# Side-chain swaps in a nanobody against a Neisseria SRPBCC protein

The target was an SRPBCC domain-containing protein from Neisseria.

Target sequence: MQIITIELNIQAPAHTVWQCLTFPEHITGWNFAHESWHCPSAESDLRPGGRFSYRMEARDGSFGFDYSGVFDDIQAERSLHYHLDDGRTVAVKLLPQGGNATLLRESFQADAQHDADTQRNGWLAIAQNLARYAERQYAAGNRA

Starting nanobody, numbered sequentially along the chain: EVQLVESGGGLVQAGGSLRLSCVASGITSSLDFMAWYRQPPGNERDWVATIYKEELKYADSVKGRFTVSRDNAKNTLYLQMNSLEPEDTATYYCWDFWNFIWGQGTLVTVSS

In silico complex, binder last:
């Protein structure tokens, strides 16, 4: 069993990052690895034992799938643990930093049938979209 | 470095069959998320078929005539094309969804 961990600094407080990470209306804005893909819908029952399903589609119609699983543990604004329908586990941690910044740490069980660097790069690309999205949300909220 | 090389193209009469190969190098995992595309002369590249693990998806224009398969021991993706029509004339490319790379293409010409 191989666990891959990525880290990313986000210039938004943990509260903002948490909302972007967990609210379906935000998830559709960032949950894709490349501009040729999008996330047209998301459903989430954010509680231990609750299910989620995020629809992932290539914009040209070449493929689509559901990224689905069950939440295992939820500590609001601090951590999210879940497992995918294939049993692979994911842990997301939000570590507040000074100056309204958050360190995002994601640890996921790798799919043994795929190259580890390829998986890391894909997960990192999605996390970077979350970061950019959260920073935009925070900037917009500060102007209000 | 990941590279994809297509082969097996050629001239074939309408109603005929042809099998294309896409050999991957530099990939350490299975060819489990791949697609075939084609570019007819003077047109844009069109999606043909996708394989993801055990799931196969085909464009309507090729359903029932084309079949995707793979041989992981040889790092090779295949496209079996049956009942070929002149409208199938194109340069065929394989695409790797994980690495976002194209092959160089192989030309298929279907004569009437």
């Amino acid at each position: 069993m191989q666990i891959i961990t990525i880290e990313l600094n986000i210039q938004a407080p943990a509260h903002t990052v948490w909302q972007c990470l967990t609210f379906p209306e935000h998830i559709t804005g960032w949950n894709f690895a490349h501009e040729s893909w999008h996330c047209p819908s998301a459903e989430s029952d954010l509680r231990p034992g609750g299910r989620f399903s995020y629809r992932m589609e290539a914009r040209d119609g070449s493929f689509g799938f559901d990224y689905s699983g069950v939440f295992d543990d939820i500590q609001a604004e601090r951590s999210l643990h879940y497992h995918l329908d294939d049993g692979r586990t994911v842990a997301v941690k939000l570590l507040p930093q000074g100056g309204n910044a958050t360190l995002l740490r994601e640890s996921f069980q790798a799919d043994a049938q795929h190259d580890a660097d390829t998986q890391r790069n894909g997960w990192l690309a999605i996390a970077q979209n979350l970061a950019r999205y959260a920073e935009r949300q925070y900037a917009a909220g500060n102007r209000a | 470095e990941v590279q994809l090389v297509e082969s097996g193209g050629g001239l074939v009469q309408a109603g005929g069959s042809l099998r294309l190969s896409c050999v991957a190098s530099g990939i350490t995992s299975s060819l489990d998320f791949m697609a075939w595309y084609r570019q007819p002369p003077g047109n844009e590249r069109d999606w043909v078929a996708t394989i993801y693990k055990e799931e196969l998806k085909y464009a309507d224009s090729v359903k029932g005539r084309f079949t995707v398969s793979r041989d992981n021991a040889k790092n090779t993706l295949y496209l079996q094309m049956n009942s070929l029509e002149p409208e199938d004339t194109a340069t065929y490319y394989c695409w790797d969804f994980w690495n976002f790379i194209w092959g160089q293409g192989t030309l298929v010409t279907v004569s009437s």

All structures and outcomes described here are a model's predictions, unverified by experiment.

## E to T at position 55, N to K at position 99

The first variant combined E to T at position 55 in CDR2 with N to K at position 99 in CDR3, and predicted affinity rose. The binder's T55 lay against the target's F63, as E55 had. Where N99 had only grazed the target's T118, the longer, positively charged K99 hydrogen-bonded to it and formed a salt bridge with the target's D115. These bonds may explain the gain, although neither swap was tested alone. The variant became the working design.

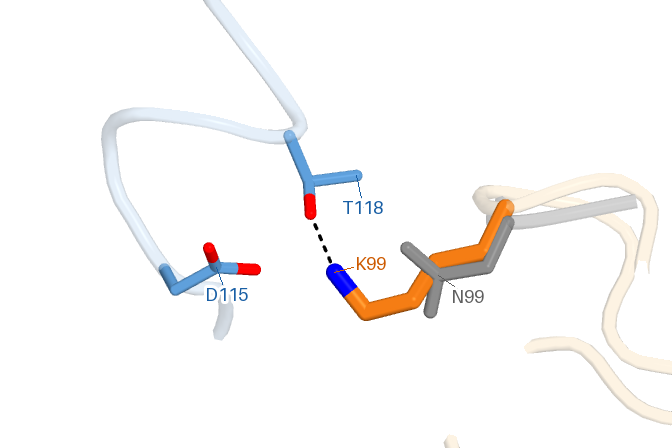
N to K at position 99 beside the target's D115 and T118, with the old side chain gray, the new one orange and target residues blue. Throughout, dashed lines are the polar contacts of just the one model drawn; the text goes by what most predictions agree on, which may be fewer bonds.

## T to S at position 50, K to R at position 53, F to N at position 100

With T to S at position 50 and K to R at position 53 in CDR2, plus F to N at position 100 in CDR3, predicted affinity fell sharply. Previously, the binder's T50 had touched the target's F63 and hydrogen-bonded to the backbone of S62, while its K53 and F100 had met the target's D111 and H34, respectively. The variant could not be placed reliably, so the responsible swap was unclear. None was kept.

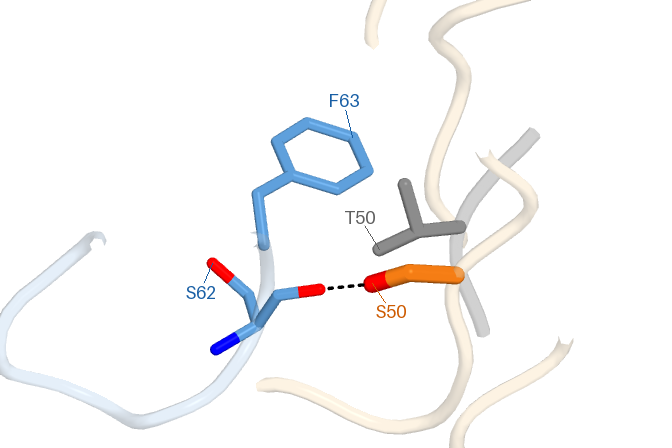
T to S at position 50, with the target's S62 and F63.

## F to A at position 33

Swapping F to A at position 33 in CDR1 increased predicted affinity. The original ring had rested against the target's W37 and F63, whereas alanine touched only F63. The binder's F97 now reached the target's S62 and F63, and its W98 also reached F63. Removing bulk apparently let these CDR3 rings settle around the target's phenylalanine.

That seemed to outweigh what was lost: the binder's S30 no longer bonded to the backbone of the target's Q113, its T50 left F63, and its K53 gave up the salt bridge to D111. A33 joined the working design.

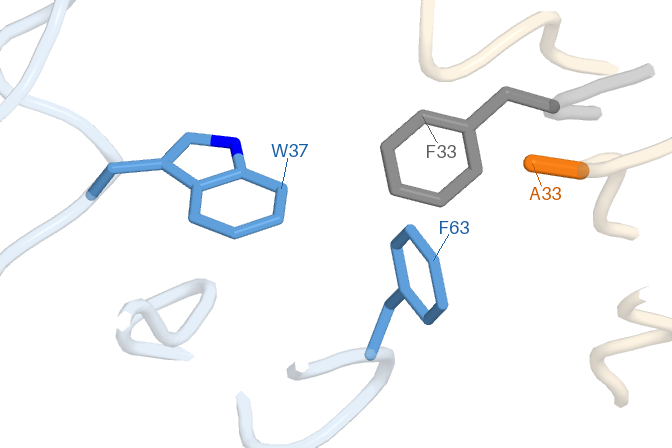
F to A at position 33, near the target's W37 and F63.

## F to L at position 100

Predicted affinity decreased with F to L at position 100 in CDR3. Phenylalanine had lain against the target's H34 and W37, and leucine met the target's T118 instead. The binder's W47 gained contact with the target's G61, but its S29 lost H114. In this arrangement, a branched side chain was probably a poor substitute for a flat ring beside aromatic neighbors. F100 stayed.

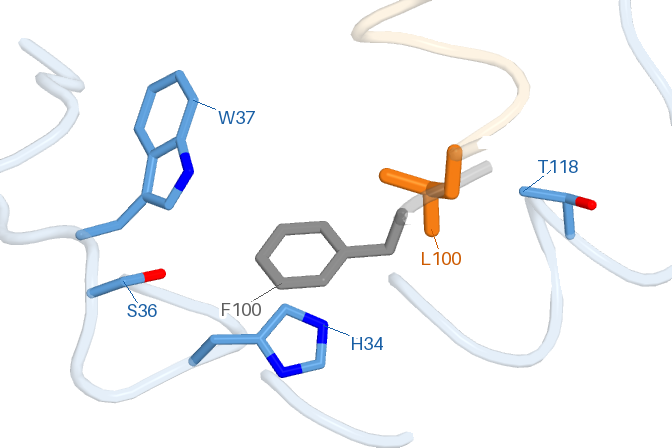
F to L at position 100, with the target's H34, S36, W37 and T118.

## F to W at position 97

The swap of F to W at position 97 in CDR3 brought a large fall in predicted affinity. F97 had fitted against the target's S62 and F63, but tryptophan left the model without a dependable binding arrangement. The larger ring system may have crowded the site, and it was not adopted.

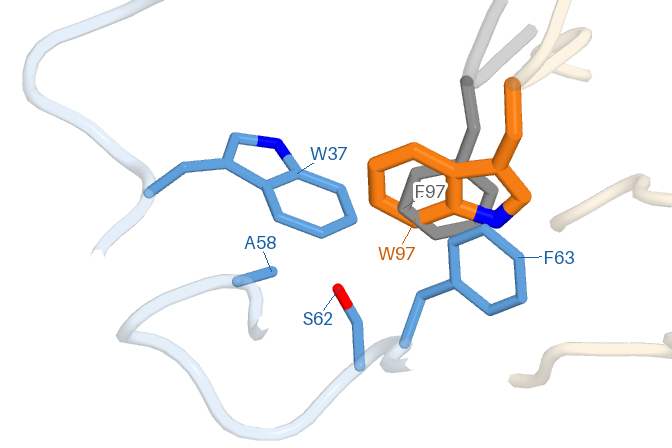
F to W at position 97, among the target's W37, A58, S62 and F63.

## F to L at position 97

Predicted affinity also fell steeply with F to L at position 97, and the binder's placement was again uncertain. Leucine kept the hydrophobic character but lacked the flat face that had met the target's S62 and F63. Together with the tryptophan result, this suggested a need for phenylalanine's particular size and shape. The working design retained F97.

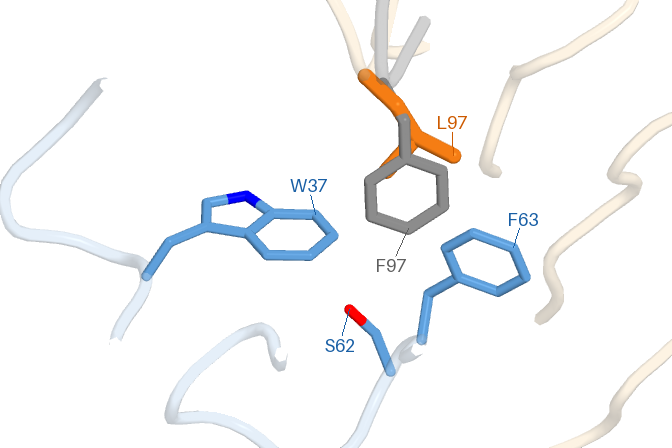
F to L at position 97, beside the target's W37, S62 and F63.

## W to V at position 98

Changing W to V at position 98 in CDR3 decreased predicted affinity greatly. Tryptophan had spanned the target's F63, F65 and H114, linking the loop around F63 to the one bearing H114. No trustworthy complex emerged with valine, which was probably too short to bridge them. W98 remained.

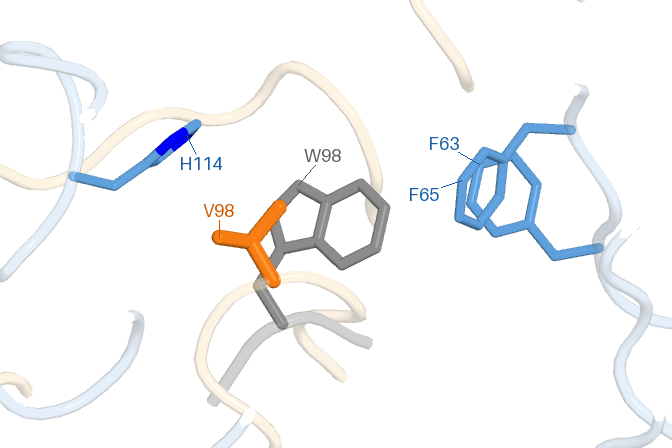
W to V at position 98, with the target's F63, F65 and H114.

## F to G at position 100

For G in place of F at position 100, predicted affinity fell a long way. Contact with the target's H34 and W37 disappeared, and glycine found no lasting partner. Elsewhere, the binder's A35 and T50 replaced its A33 and Y52 against the target's F63, its W47 reached G61, and its S29 left H114. Losing the side chain, perhaps with added backbone flexibility, seemed to unsettle the wider interface. The swap was discarded.

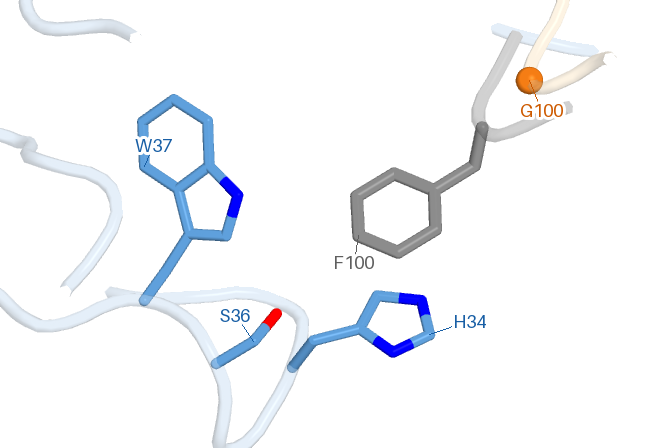
F to G at position 100, near the target's H34, S36 and W37.

## S to G at position 30, Y to D at position 52, K to N at position 99

This variant carried S to G at position 30 in CDR1, Y to D at position 52 in CDR2 and K to N at position 99 in CDR3. Predicted affinity increased. The binder's S30 had only brushed the target's Q113 and H114, and G30 made no persistent contact. Its D52 touched the target's F63, as tyrosine had.

By this stage the binder's K99 had only a marginal hold on the target's D115 and T118. The restored N99 rested against the target's H114, hydrogen-bonded to the backbone of D115 and used its own backbone to bond to T118. Nearby, the binder's S29 shifted from the target's H114 to Q113, its F100 reached T118, and its W47 met G61.

Asparagine seemed to fit better here than in the starting design, perhaps because its surroundings had changed, but its share of the gain could not be separated. All three swaps entered the working design.

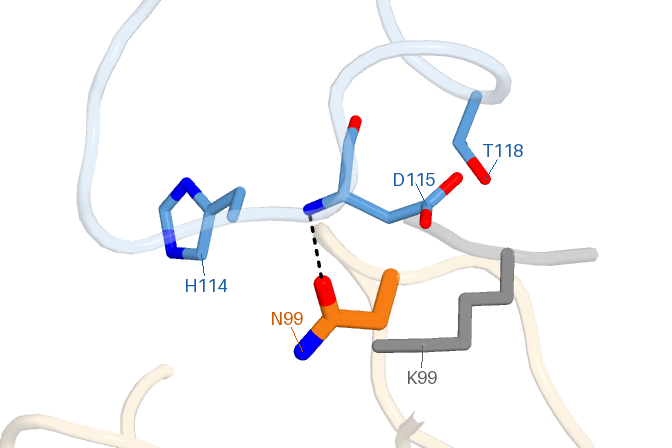
K to N at position 99, with the target's H114, D115 and T118.

## S to T at position 29

S to T at position 29 in CDR1 left predicted affinity essentially unchanged. Both small hydroxyl-bearing residues touched the target's Q113, although the binder's F100 lost its contact with the target's T118. The extra methyl group offered no evident advantage, and S29 stayed.

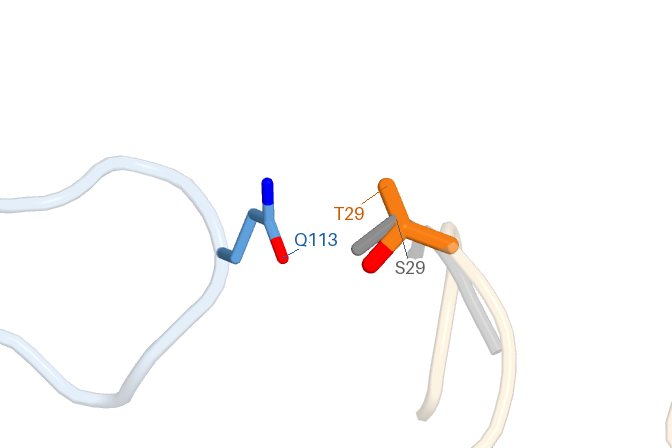
S to T at position 29, beside the target's Q113.

## W to Y at position 98, N to D at position 99

Pairing W to Y at position 98 with N to D at position 99 in CDR3 caused a steep decrease in predicted affinity. Tyrosine still met the target's H114 but missed F63 and F65. Aspartate kept the bond to the backbone of the target's D115, while losing H114 and T118. The binder's D32 also lost its hydrogen bond to the target's H114, although its T28 gained one to the backbone of Q113.

Either the smaller ring or a negative charge beside the target's acidic D115 could have contributed. Both swaps were dropped.

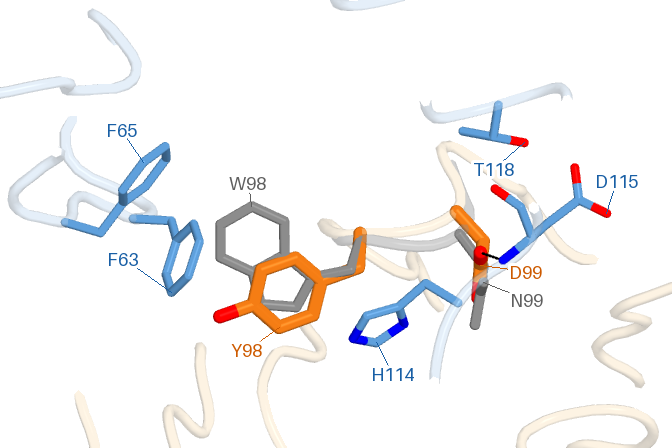
W to Y at position 98 and N to D at position 99, with the target's F63, F65, H114, D115 and T118.

## F to Y at position 97, N to F at position 99, F to L at position 100

When CDR3 received F to Y at position 97, N to F at position 99 and F to L at position 100, predicted affinity fell heavily. The model could not settle on a complex. Tyrosine added a hydroxyl to the ring that had faced the target's S62 and F63, F99 lacked asparagine's hydrogen-bonding amide, and leucine replaced a ring beside the target's T118. Their separate effects were unknown, and the working design stood.

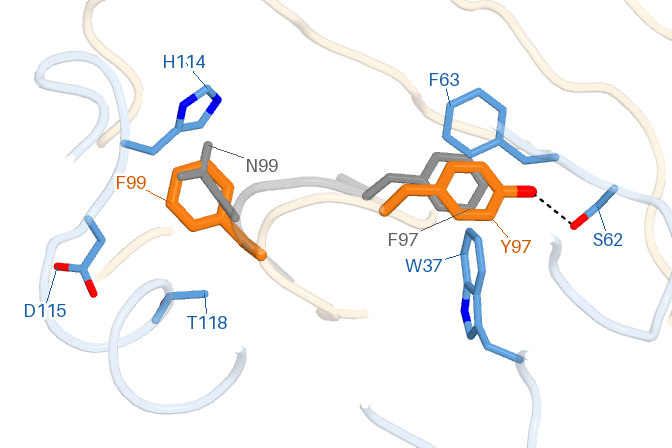
F to Y at position 97 and N to F at position 99, with the target's W37, S62, F63, H114, D115 and T118.

## N to S at position 99

On its own, N to S at position 99 produced a large decrease in predicted affinity. Serine only skimmed the target's T118, giving up asparagine's contact with H114 and its bonds to D115 and T118. The binder's D32 again lost its bond to the target's H114, and new contact between its F97 and the target's W37 did not compensate. Serine, though polar, was probably too short to sustain this network. N99 was retained.

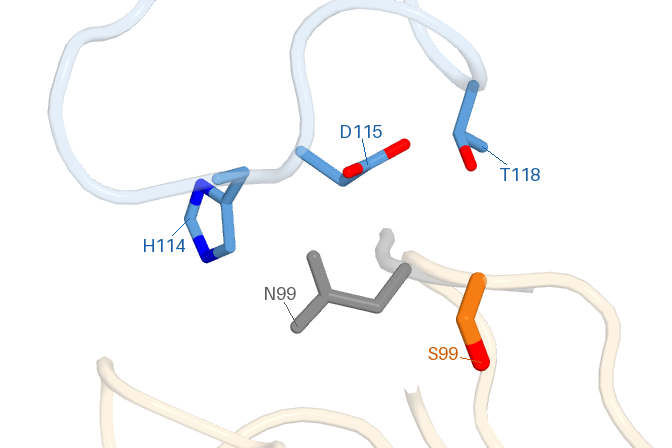
N to S at position 99, near the target's H114, D115 and T118.

## A to L at position 33, D to Y at position 52, E to D at position 54

Predicted affinity fell far with A to L at position 33 in CDR1, together with D to Y at position 52 and E to D at position 54 in CDR2. The binder's residues 33 and 52 still touched the target's F63, and neither acid at 54 engaged the target consistently.

The larger changes lay in CDR3, where W98 lost the target's F63 and F65, and N99 lost H114. New hydrogen bonds from the binder's S29 to the target's Q113 backbone and from its W98 to H114 did not make up for this, nor did contact between its F97 and the target's W37. Added bulk around F63 may have displaced the tryptophan, consistent with the earlier benefit of A33, though no swap was isolated here. The variant was set aside.

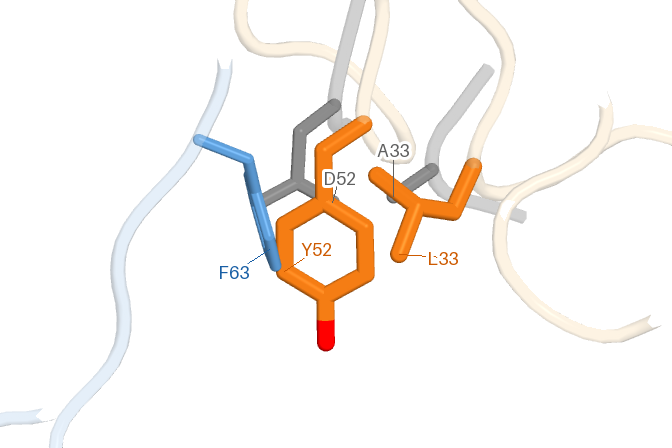
A to L at position 33 and D to Y at position 52, around the target's F63.

## D to R at position 32, F to P at position 97, N to I at position 99

Combining D to R at position 32 in CDR1 with F to P at position 97 and N to I at position 99 in CDR3 decreased predicted affinity drastically. The swaps reversed the charge of a hydrogen-bond partner of the target's H114, removed the ring facing its S62 and F63, and put a hydrocarbon where an amide had bonded to its D115 backbone. With no credible placement to inspect, any of them could have been responsible. None was carried forward.

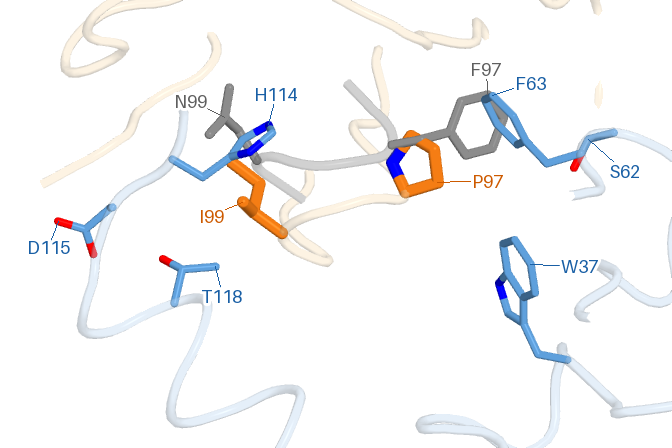
F to P at position 97 and N to I at position 99, with the target's W37, S62, F63, H114, D115 and T118.

## K to E at position 57

After the swap of K to E at position 57 in CDR2, predicted affinity fell. Lysine had hydrogen-bonded to the backbone of the target's G61, whereas glutamate held no stable contact. The binder's N99 also lost touch with the target's H114. Lysine can donate a hydrogen bond to a backbone carbonyl and charged glutamate cannot, which may explain the decrease. K57 stayed.

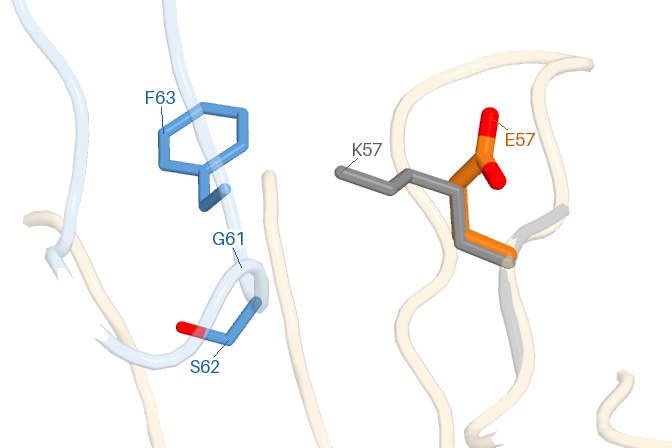
K to E at position 57, beside the target's G61, S62 and F63.

## F to K at position 100

With F to K at position 100 in CDR3, predicted affinity rose. Both side chains lay against the target's T118, so the contacts did not explain the gain. Phenylalanine was no longer against the target's H34 and W37, as it had been when leucine and glycine were tried. Lysine's long chain may have preserved the T118 contact while leaving its charged tip in water. K100 entered the working design.

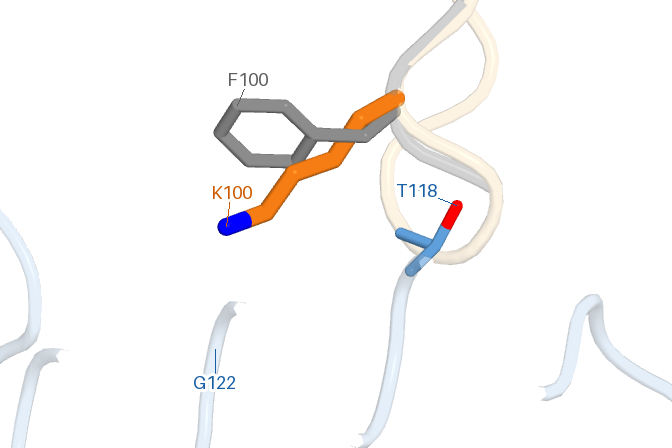
F to K at position 100, with the target's T118 and G122.

## What the predictions favored

The last working design was the best overall, with a confidently modelled interface and a large increase in predicted affinity over the start. It carried S to G at position 30, F to A at position 33, Y to D at position 52, E to T at position 55 and F to K at position 100.

Final sequence: EVQLVESGGGLVQAGGSLRLSCVASGITSGLDAMAWYRQPPGNERDWVATIDKETLKYADSVKGRFTVSRDNAKNTLYLQMNSLEPEDTATYYCWDFWNKIWGQGTLVTVSS

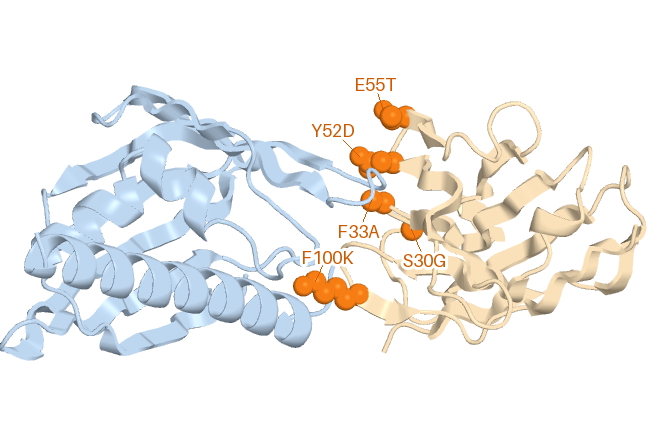
The final complex, with the target pale blue, the binder pale orange and side chains that differ from the start shown as orange spheres.

Around the target's F63, the predictions favored well-fitted aromatic rings with room to settle: phenylalanine at binder position 97, tryptophan at 98 reaching on to the target's F65 and H114, and a small alanine at 33. The binder's Y37, T50 and K57 supplied hydrogen bonds to the target's loop from D60 to S62, with its W47 lying alongside. Of these supporting residues, only K57 was tested alone.

Along the target's Q113 to T118 stretch, the favored binder residues were polar: D32 bonding to H114, N99 bonding to the D115 backbone, and serine or threonine at 29 beside Q113. Lysine suited binder position 100 in the final setting, against the target's T118.

The predictions argued against extra bulk at binder position 33, resizing the rings at 97 and 98, serine at 99, glutamate at 57, and leucine or glycine at 100 where phenylalanine had met the target's H34 and W37.